The target was ArsR, a bacterial regulatory protein, with this sequence: MLEALLGTKNRELTLQYLLVFNEGYAREIAKYFDVSLPSIQNQLQHFEANGLALSKMSGRTKVYFLNPRYAFLEELTALLVKARSYYKPELKEKFEMQRKRPRRVGKPL

The binder was a nanobody (VHH) that started from this sequence: QLQLVESGGGLVQAGGSMRLSCAASRNIEGYSVGWHRQAPGKQRELVAKIIYKYIIYADSVKGRFTISRDNTKNTVYLQMNSLKVEDTAVYYCAAASADLGGSYWGQGTQVTVSS

A model of the two together, with the target as the first chain:
Amino acid sequence: MLEALLGTKNRELTLQYLLVFNEGYAREIAKYFDVSLPSIQNQLQHFEANGLALSKMSGRTKVYFLNPRYAFLEELTALLVKARSYYKPELKEKFEMQRKRPRRVGKPL
Amino acid sequence: QLQLVESGGGLVQAGGSMRLSCAASRNIEGYSVGWHRQAPGKQRELVAKIIYKYIIYADSVKGRFTISRDNTKNTVYLQMNSLKVEDTAVYYCAAASADLGGSYWGQGTQVTVSS
Repeated sequence: MLEALLGTKNRELTLQYLLVFNEGYAREIAKYFDVSLPSIQNQLQHFEANGLALSKMSGRTKVYFLNPRYAFLEELTALLVKARSYYKPELKEKFEMQRKRPRRVGKPL
Repeated sequence: QLQLVESGGGLVQAGGSMRLSCAASRNIEGYSVGWHRQAPGKQRELVAKIIYKYIIYADSVKGRFTISRDNTKNTVYLQMNSLKVEDTAVYYCAAASADLGGSYWGQGTQVTVSS
């Protein structure tokens, strides 16, 4: 939907994931959308380098989240929400329904 | 570090109302904050989120739930009206912080809606 502005579909999907699920790491995002890991890594690194996302290490995993201080985050969020309303039903369901496996099931009990 | 502690859950009859609170261990002004829920046998889903002035709701709760925050009390609220059995879940408070460099979750509070 936003490829004219964002350049790629994977960039749009990565932003939607971080928005809807609060955080994410490259492998889980790539698996969630069935796309290449390097493509998702590239988008996340681009977002971090430009201040749209931040990251924190969780063990050996780099976990990304949208930067709350990014100047245009509110406007970007509104645009992403609007874009989802035009997704085909199968893609829209990925953001309107729970994932079948929890992203961070687990901290151990 | 940031600790988030949810409260206000419990048993409520369908059609009733309930207010959840999430107390933060420090000032949360400027943070992205929200509520997620996990129903029995289902994955966790977004319920509501505040990003600066913009508020997002899941379609299933629009018009029934209201998220708000009080930065002077370091607290995030979820007012839940016209509750349905389908709203039965563990509700989690979540936040993202640029200055702490992370995303944070509470341990959850159970909401059970009986018919």

The site on ArsR included L19 to E23, the strand residue F65, a loop carrying P68 and R69, and a helical face running from L73 to V81. The nanobody's CDR2 lay against that helix, CDR1 met P68, and CDR3 reached E23, F65 and the loop. Framework residues added contacts near the target's V20 and along its C-terminal stretch. Numbering is sequential along each chain and follows no antibody scheme.

All structures and binding effects described here were computed, and none was measured. Each round applied one or more replacements to the running best and was judged against it.

Round 1 tried I51L + S103L, which was predicted to be strongly deleterious. In the starting design, I51 in CDR2 rested against the target's L73 and T77, and S103 in CDR3 hydrogen-bonded to the target's E23. The variant could not be placed reliably. Leucine branches differently from isoleucine and lacks serine's hydroxyl, so either replacement may have contributed.

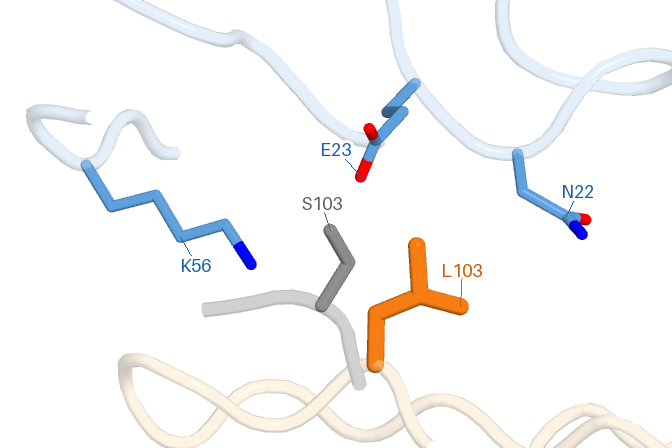
S103L beside target residues N22, E23 and K56, with the old side chain in gray, the new one in orange and the target's residues in blue. Here and below, any dashes link polar atoms that lie close in one sampled model; the discussion ignores those that don't recur across predictions.

Round 2 made I51V alone, and this was expected to hurt. Valine keeps isoleucine's branching but is a carbon shorter, so it may have filled the space against the target's L73 and T77 less well. No dependable model of the complex was available to confirm this.

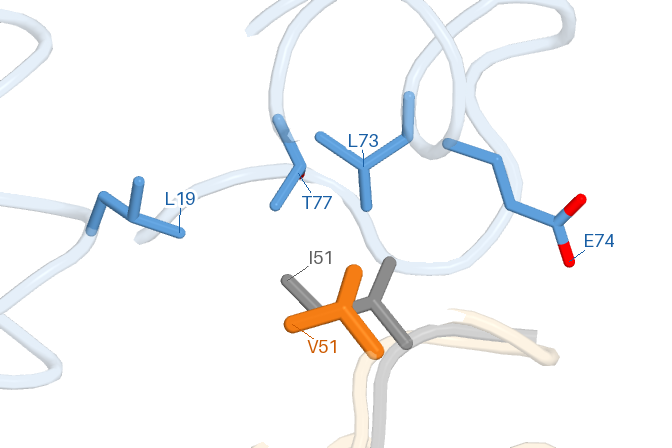
I51V with target residues L19, L73, E74 and T77.

In round 3, A96R + G101Y gave what was expected to be a weaker binder. Within CDR3, A96 had sat against the target's F65 and P68, while G101 only grazed its S55, K56 and F65. The variant's position was uncertain, but crowding is plausible when such small residues give way to large ones.

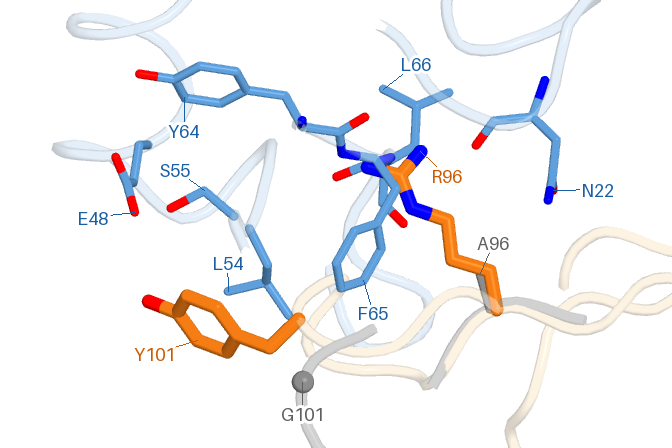
A96R + G101Y, overlaid on the earlier design's pose, with target residues including L54, S55 and F65.

K53W + A94Y, in round 4, was expected to hurt considerably. The binder's K53 had made only marginal contact with the target's E74, as had its A94 with the target's N22. The aromatic variant yielded no trustworthy binding geometry, and such light original contacts do not explain the size of the loss.

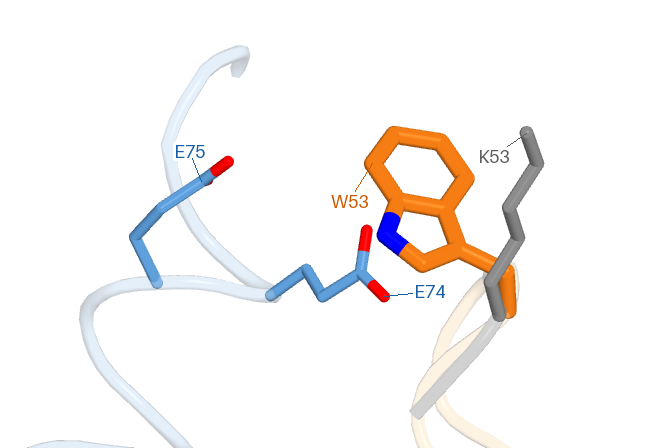
K53W, superimposed on the earlier design's pose, near target residues E74 and E75.

Round 5 paired Y54W + A98S and was predicted to be deleterious. In CDR2, Y54 had lain across the target's E74, T77, A78 and V81, with its backbone hydrogen-bonded to E74. In CDR3, A98 had touched the target's R69. The new contacts were unresolved, so the effect of the larger ring could not be separated from that of the added hydroxyl.

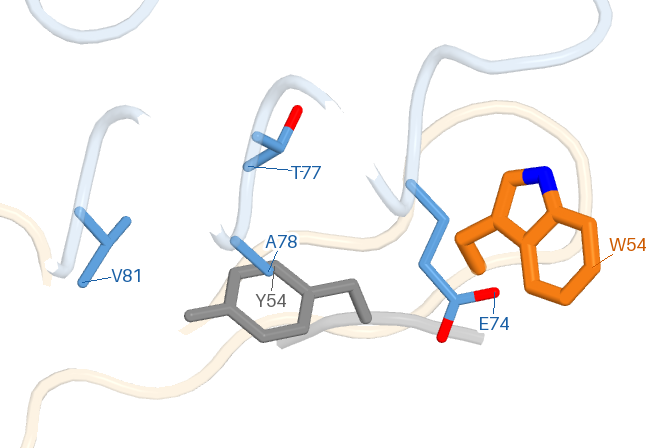
Y54W with target residues E74, T77, A78 and V81.

Round 6 brought A98Y + S103T, a variant expected to be a weaker binder. It had no well-defined placement on ArsR. Tyrosine may have been too bulky where alanine had met the target's R69, or threonine's extra methyl may have disturbed the hydrogen bond to the target's E23.

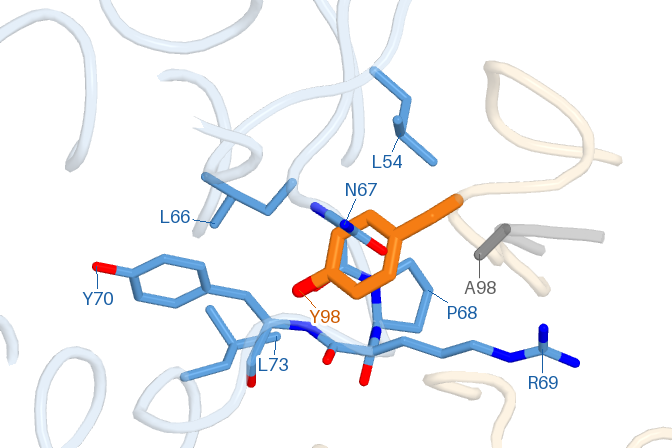
A98Y, laid onto the earlier design's pose, with target residues including N67, P68, R69 and Y70.

In round 7, G101W + G102Y was predicted to be highly deleterious. Both CDR3 glycines had brushed the target's K56 and F65, and the variant's contacts could not be established. Glycine allows backbone turns that other residues resist, so the rings may have reshaped the loop or simply lacked room.

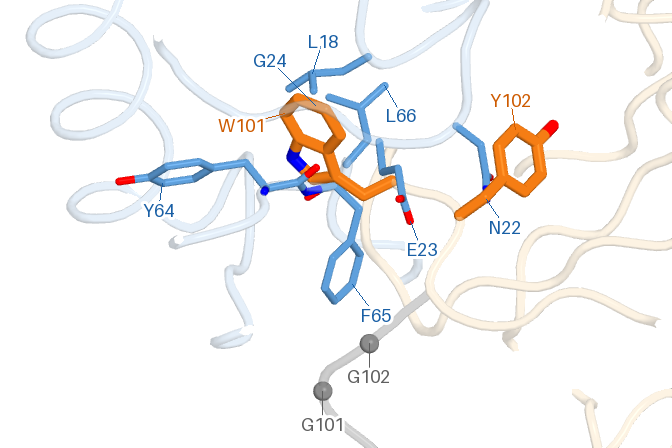
G101W + G102Y, overlaid on the earlier design's pose, with target residues including N22, E23, Y64 and F65.

Y54G + D99G followed in round 8 and was expected to hurt. It removed the binder's tyrosine from the target helix, along with an aspartate that had only skimmed the target's R69. The complex was too uncertain to interpret, leaving lost side-chain contact and looser loops as possible causes.

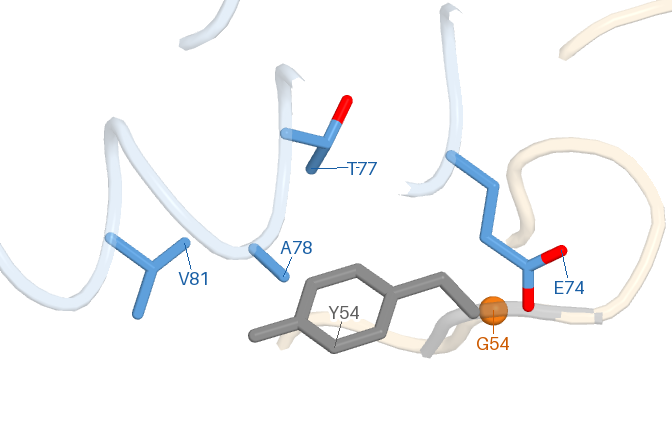
Y54G, superimposed on the earlier design's pose, with target residues E74, T77, A78 and V81.

Round 9 tested G30F + Y54H, which was predicted to be deleterious, so the starting design remained the running best. G30 in CDR1 had lain at the edge of the target's P68, and the binder's Y54 had covered the helix. Without a reliable arrangement for the variant, neither the added phenyl ring nor the smaller, more polar histidine could be singled out.

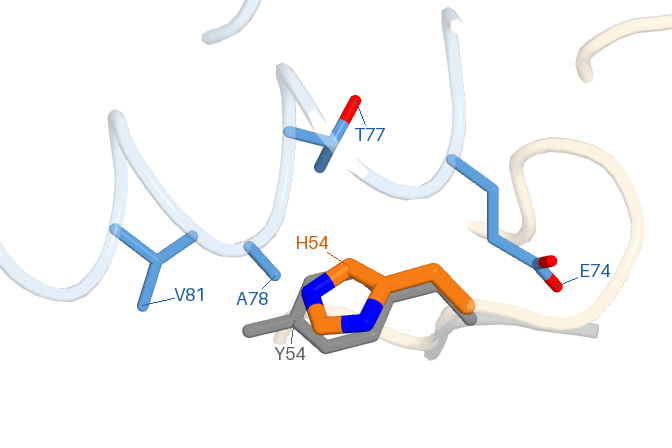
Y54H beside target residues E74, T77, A78 and V81.

Round 10 made S32I, and the result was expected to be a much stronger binder. Serine at this CDR1 position had touched the target's P68, whereas isoleucine reached both P68 and L73. The binder's A98 also gained contact with P68. Proline and leucine offer a nonpolar surface, which a branched hydrocarbon probably suited better than a small hydroxyl. S32I was carried forward.

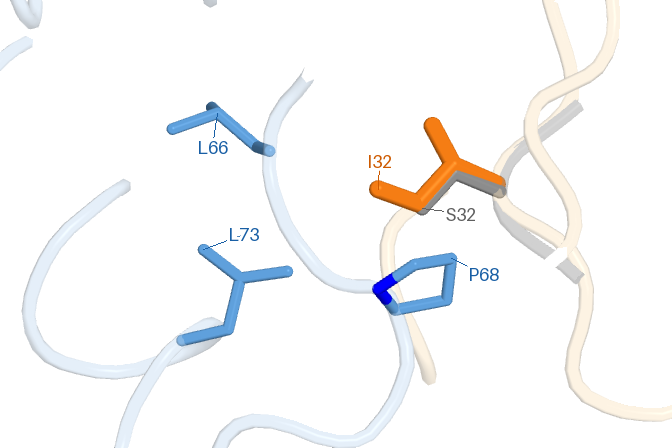
S32I with target residues L66, P68 and L73.

In round 11, I56F + A98Y was expected to hurt badly. I56 in CDR2 had nestled against the target's L19, T77 and V81, and the binder's A98 against P68 and R69. No clear binding mode emerged, and either ring may have overfilled its space. A98Y had now appeared in two unfavorable pairs, though never alone.

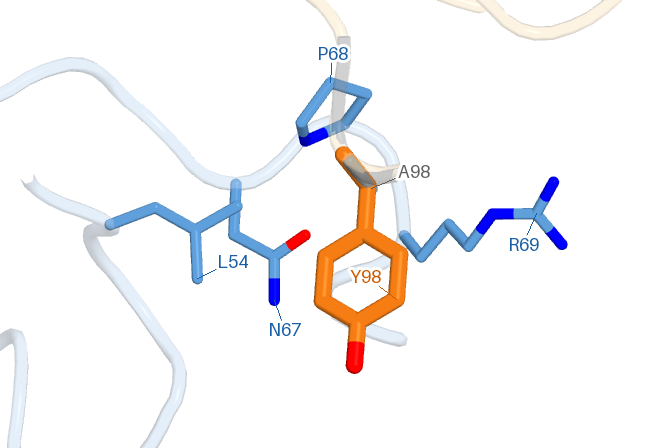
A98Y near target residues L54, N67, P68 and R69.

Round 12 combined Y52N + Y54S, which was predicted to be beneficial. The binder's Y52 had leaned on the target's E74 and hydrogen-bonded to the backbone of P68. Asparagine kept the E74 contact and hydrogen-bonded to that residue instead. The binder's S54 gave up tyrosine's contacts with T77, A78 and V81, but kept the backbone bond to E74 and added one from its hydroxyl.

Short hydrogen-bond donors plausibly suited this glutamate, although the individual contributions were not isolated. Elsewhere, framework A39 met the target's M97, framework K42 met M97 and Q98, and the binder's D59 no longer sat close to the like charge of the target's E96. Both replacements joined S32I in the running best.

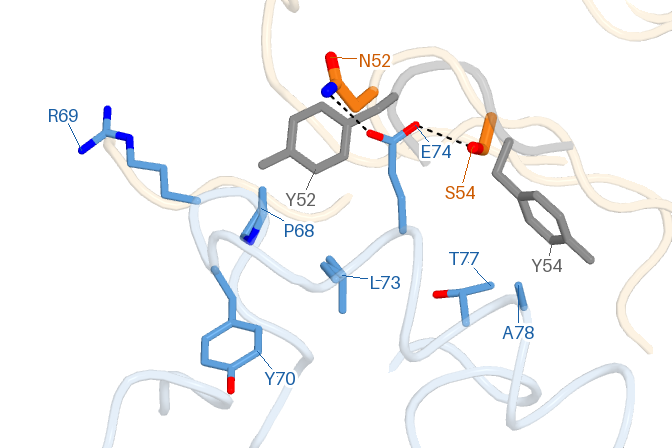
Y52N + Y54S with target residues including P68, E74, T77 and A78.

A94Q + S97L, in round 13, was predicted to be strongly deleterious. The binder's A94 had scarcely reached the target's N22, and its S97 had only skirted the target's F65 and P68. The variant could not be positioned with confidence. Small residues may have mattered for the shape of CDR3, but the contacts alone gave no explanation.

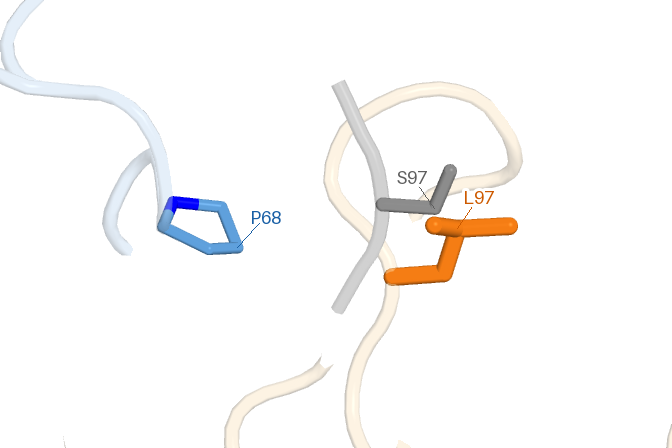
S97L beside target residue P68.

Round 14 tried G30T + S103D, expected to be a far weaker binder. The binder's G30 had been peripheral to the target's P68, while its S103 hydrogen-bonded to E23 and lay against E23 and F65. Aspartate would put a negative charge beside that glutamate, making repulsion a reasonable guess. The variant's geometry was unreliable, however, and G30T may have shared in the loss.

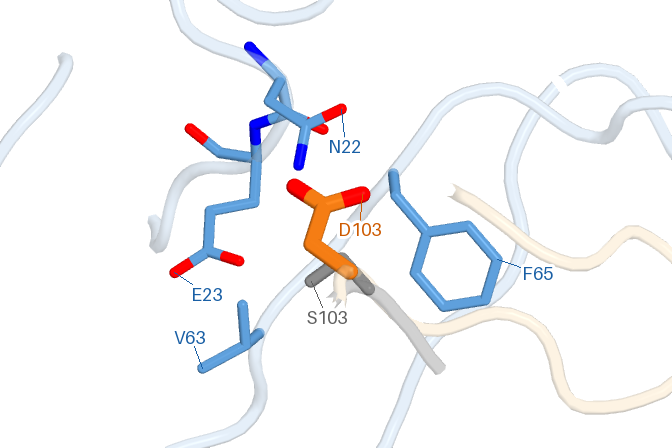
S103D, laid onto the earlier design's pose, with target residues N22, E23, V63 and F65.

In round 15, S97I + S103R was expected to hurt severely. Arginine might in principle pair with the target's E23, yet no credible complex resulted. Both CDR3 serines had been near the target's F65 and both replacements added bulk, which suggests that a complementary charge was not enough to offset a poor fit.

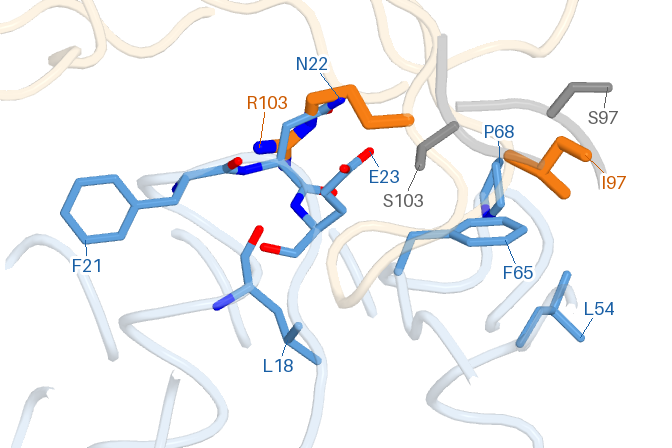
S97I + S103R, overlaid on the earlier design's pose, with target residues including E23, F65 and P68.

Round 16 introduced N52R + A96T, and the pair was expected to help. The binder's R52 gave up asparagine's hydrogen bond to the target's E74 but still lay against it, and now bonded to the target backbone at P68, R69, Y70 and A71. Arginine's long reach and broad donor group are well suited to the carbonyls of such a loop. The binder's T96 touched both F65 and P68, where alanine in the running best had touched only F65.

The binder's K49 also gained a hydrogen bond to the target's N22. Against these gains, its I32 lost contact with L73, and its S103 lost both the bond to E23 and the contact with F65. Neither replacement could be credited alone, and both were carried forward.

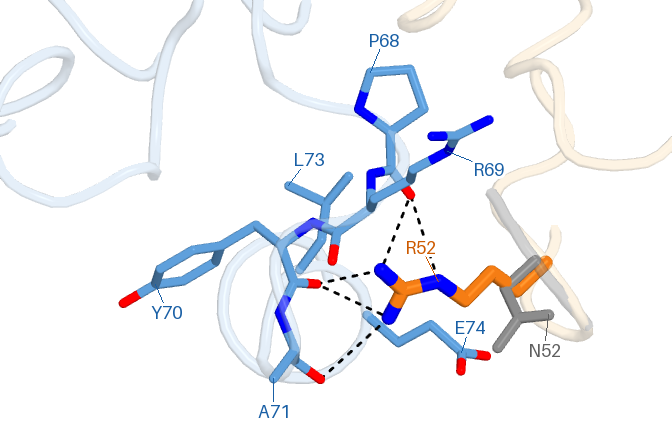
N52R with target residues P68, R69, Y70, A71, L73 and E74.

In round 17, S54Y + D99Y was predicted to be deleterious. Tyrosine at binder position 54 again covered the target's T77 and A78 and kept the backbone bond to E74, but serine's side-chain bond was gone. The binder's Y99 found no stable partner, where aspartate had grazed the target's R69. The binder's I32 regained L73, while framework A39 and K42 lost their contacts around the target's M97. The added packing apparently did not repay these losses.

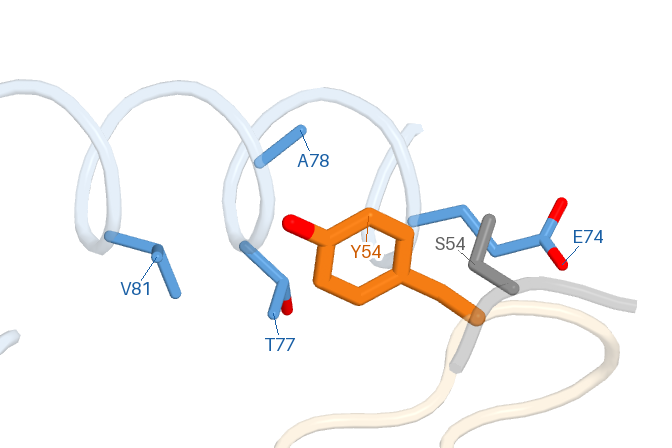
S54Y beside target residues E74, T77, A78 and V81.

Round 18 made S54E + T96A, giving what was expected to be a weaker binder. Glutamate kept the backbone bond to the target's E74 and reached T77 and A78, but exchanged serine's side-chain bond for a nearby like charge, probably at a cost. Alanine kept the target's F65 and lost P68. Elsewhere, the binder's I32 regained L73, its H36 met F21 and its S103 bonded again to E23, while framework R37, A39 and K42 parted from the target's M97. Either replacement could have contributed, and neither was kept.

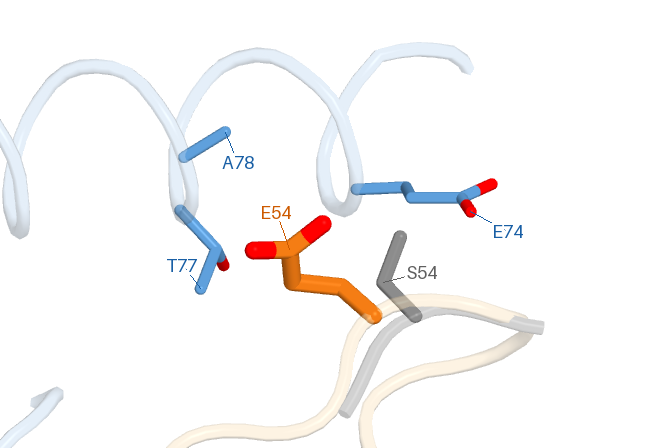
S54E with target residues E74, T77 and A78.

The best design overall was that of round 16, which differed from the start by S32I + Y52R + Y54S + A96T. It was expected to be a much stronger binder than the starting design, and its interface was modelled with confidence. Its sequence was: QLQLVESGGGLVQAGGSMRLSCAASRNIEGYIVGWHRQAPGKQRELVAKIIRKSIIYADSVKGRFTISRDNTKNTVYLQMNSLKVEDTAVYYCAATSADLGGSYWGQGTQVTVSS

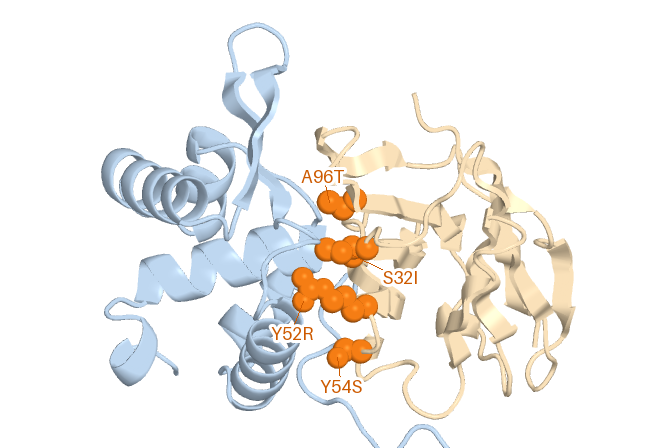
The whole final complex, with ArsR in pale blue, the nanobody in pale orange and the side chains that differ from the start as orange spheres.

The predictions favored a binder that combined compact packing around the target's P68 with hydrogen-bond donors for the adjoining loop and E74. The clearest evidence was for a branched hydrophobic residue at binder position 32, since isoleucine there gave a large predicted gain on its own. Paired replacements supported arginine at binder position 52 for the loop backbone, serine at 54 for E74, and threonine at 96 for F65 and P68.

Around these, the favored design kept I51 and I56 against the target helix and K49 bonded to the target's L19 backbone and N22. Its small A98 lay beside the target's P68 and R69, and its S103 beside E23. The framework also carried part of the modelled interface: binder H36 and L46 met the target's V20, binder W105 met N22, and binder D59 formed a salt bridge with K92. Binder residues R37, A39, K42, Q43 and E45 held the target's K94 to Q98 stretch. None of these framework positions was varied.

The predictions disfavored shortening the binder's I51. They also went against variants with an aromatic ring at binder position 56, acidic residues facing the target's E23 or E74, or bulky side chains at the small CDR3 positions 94, 96 to 98 and 101 to 103, although these cautions all rested on paired replacements.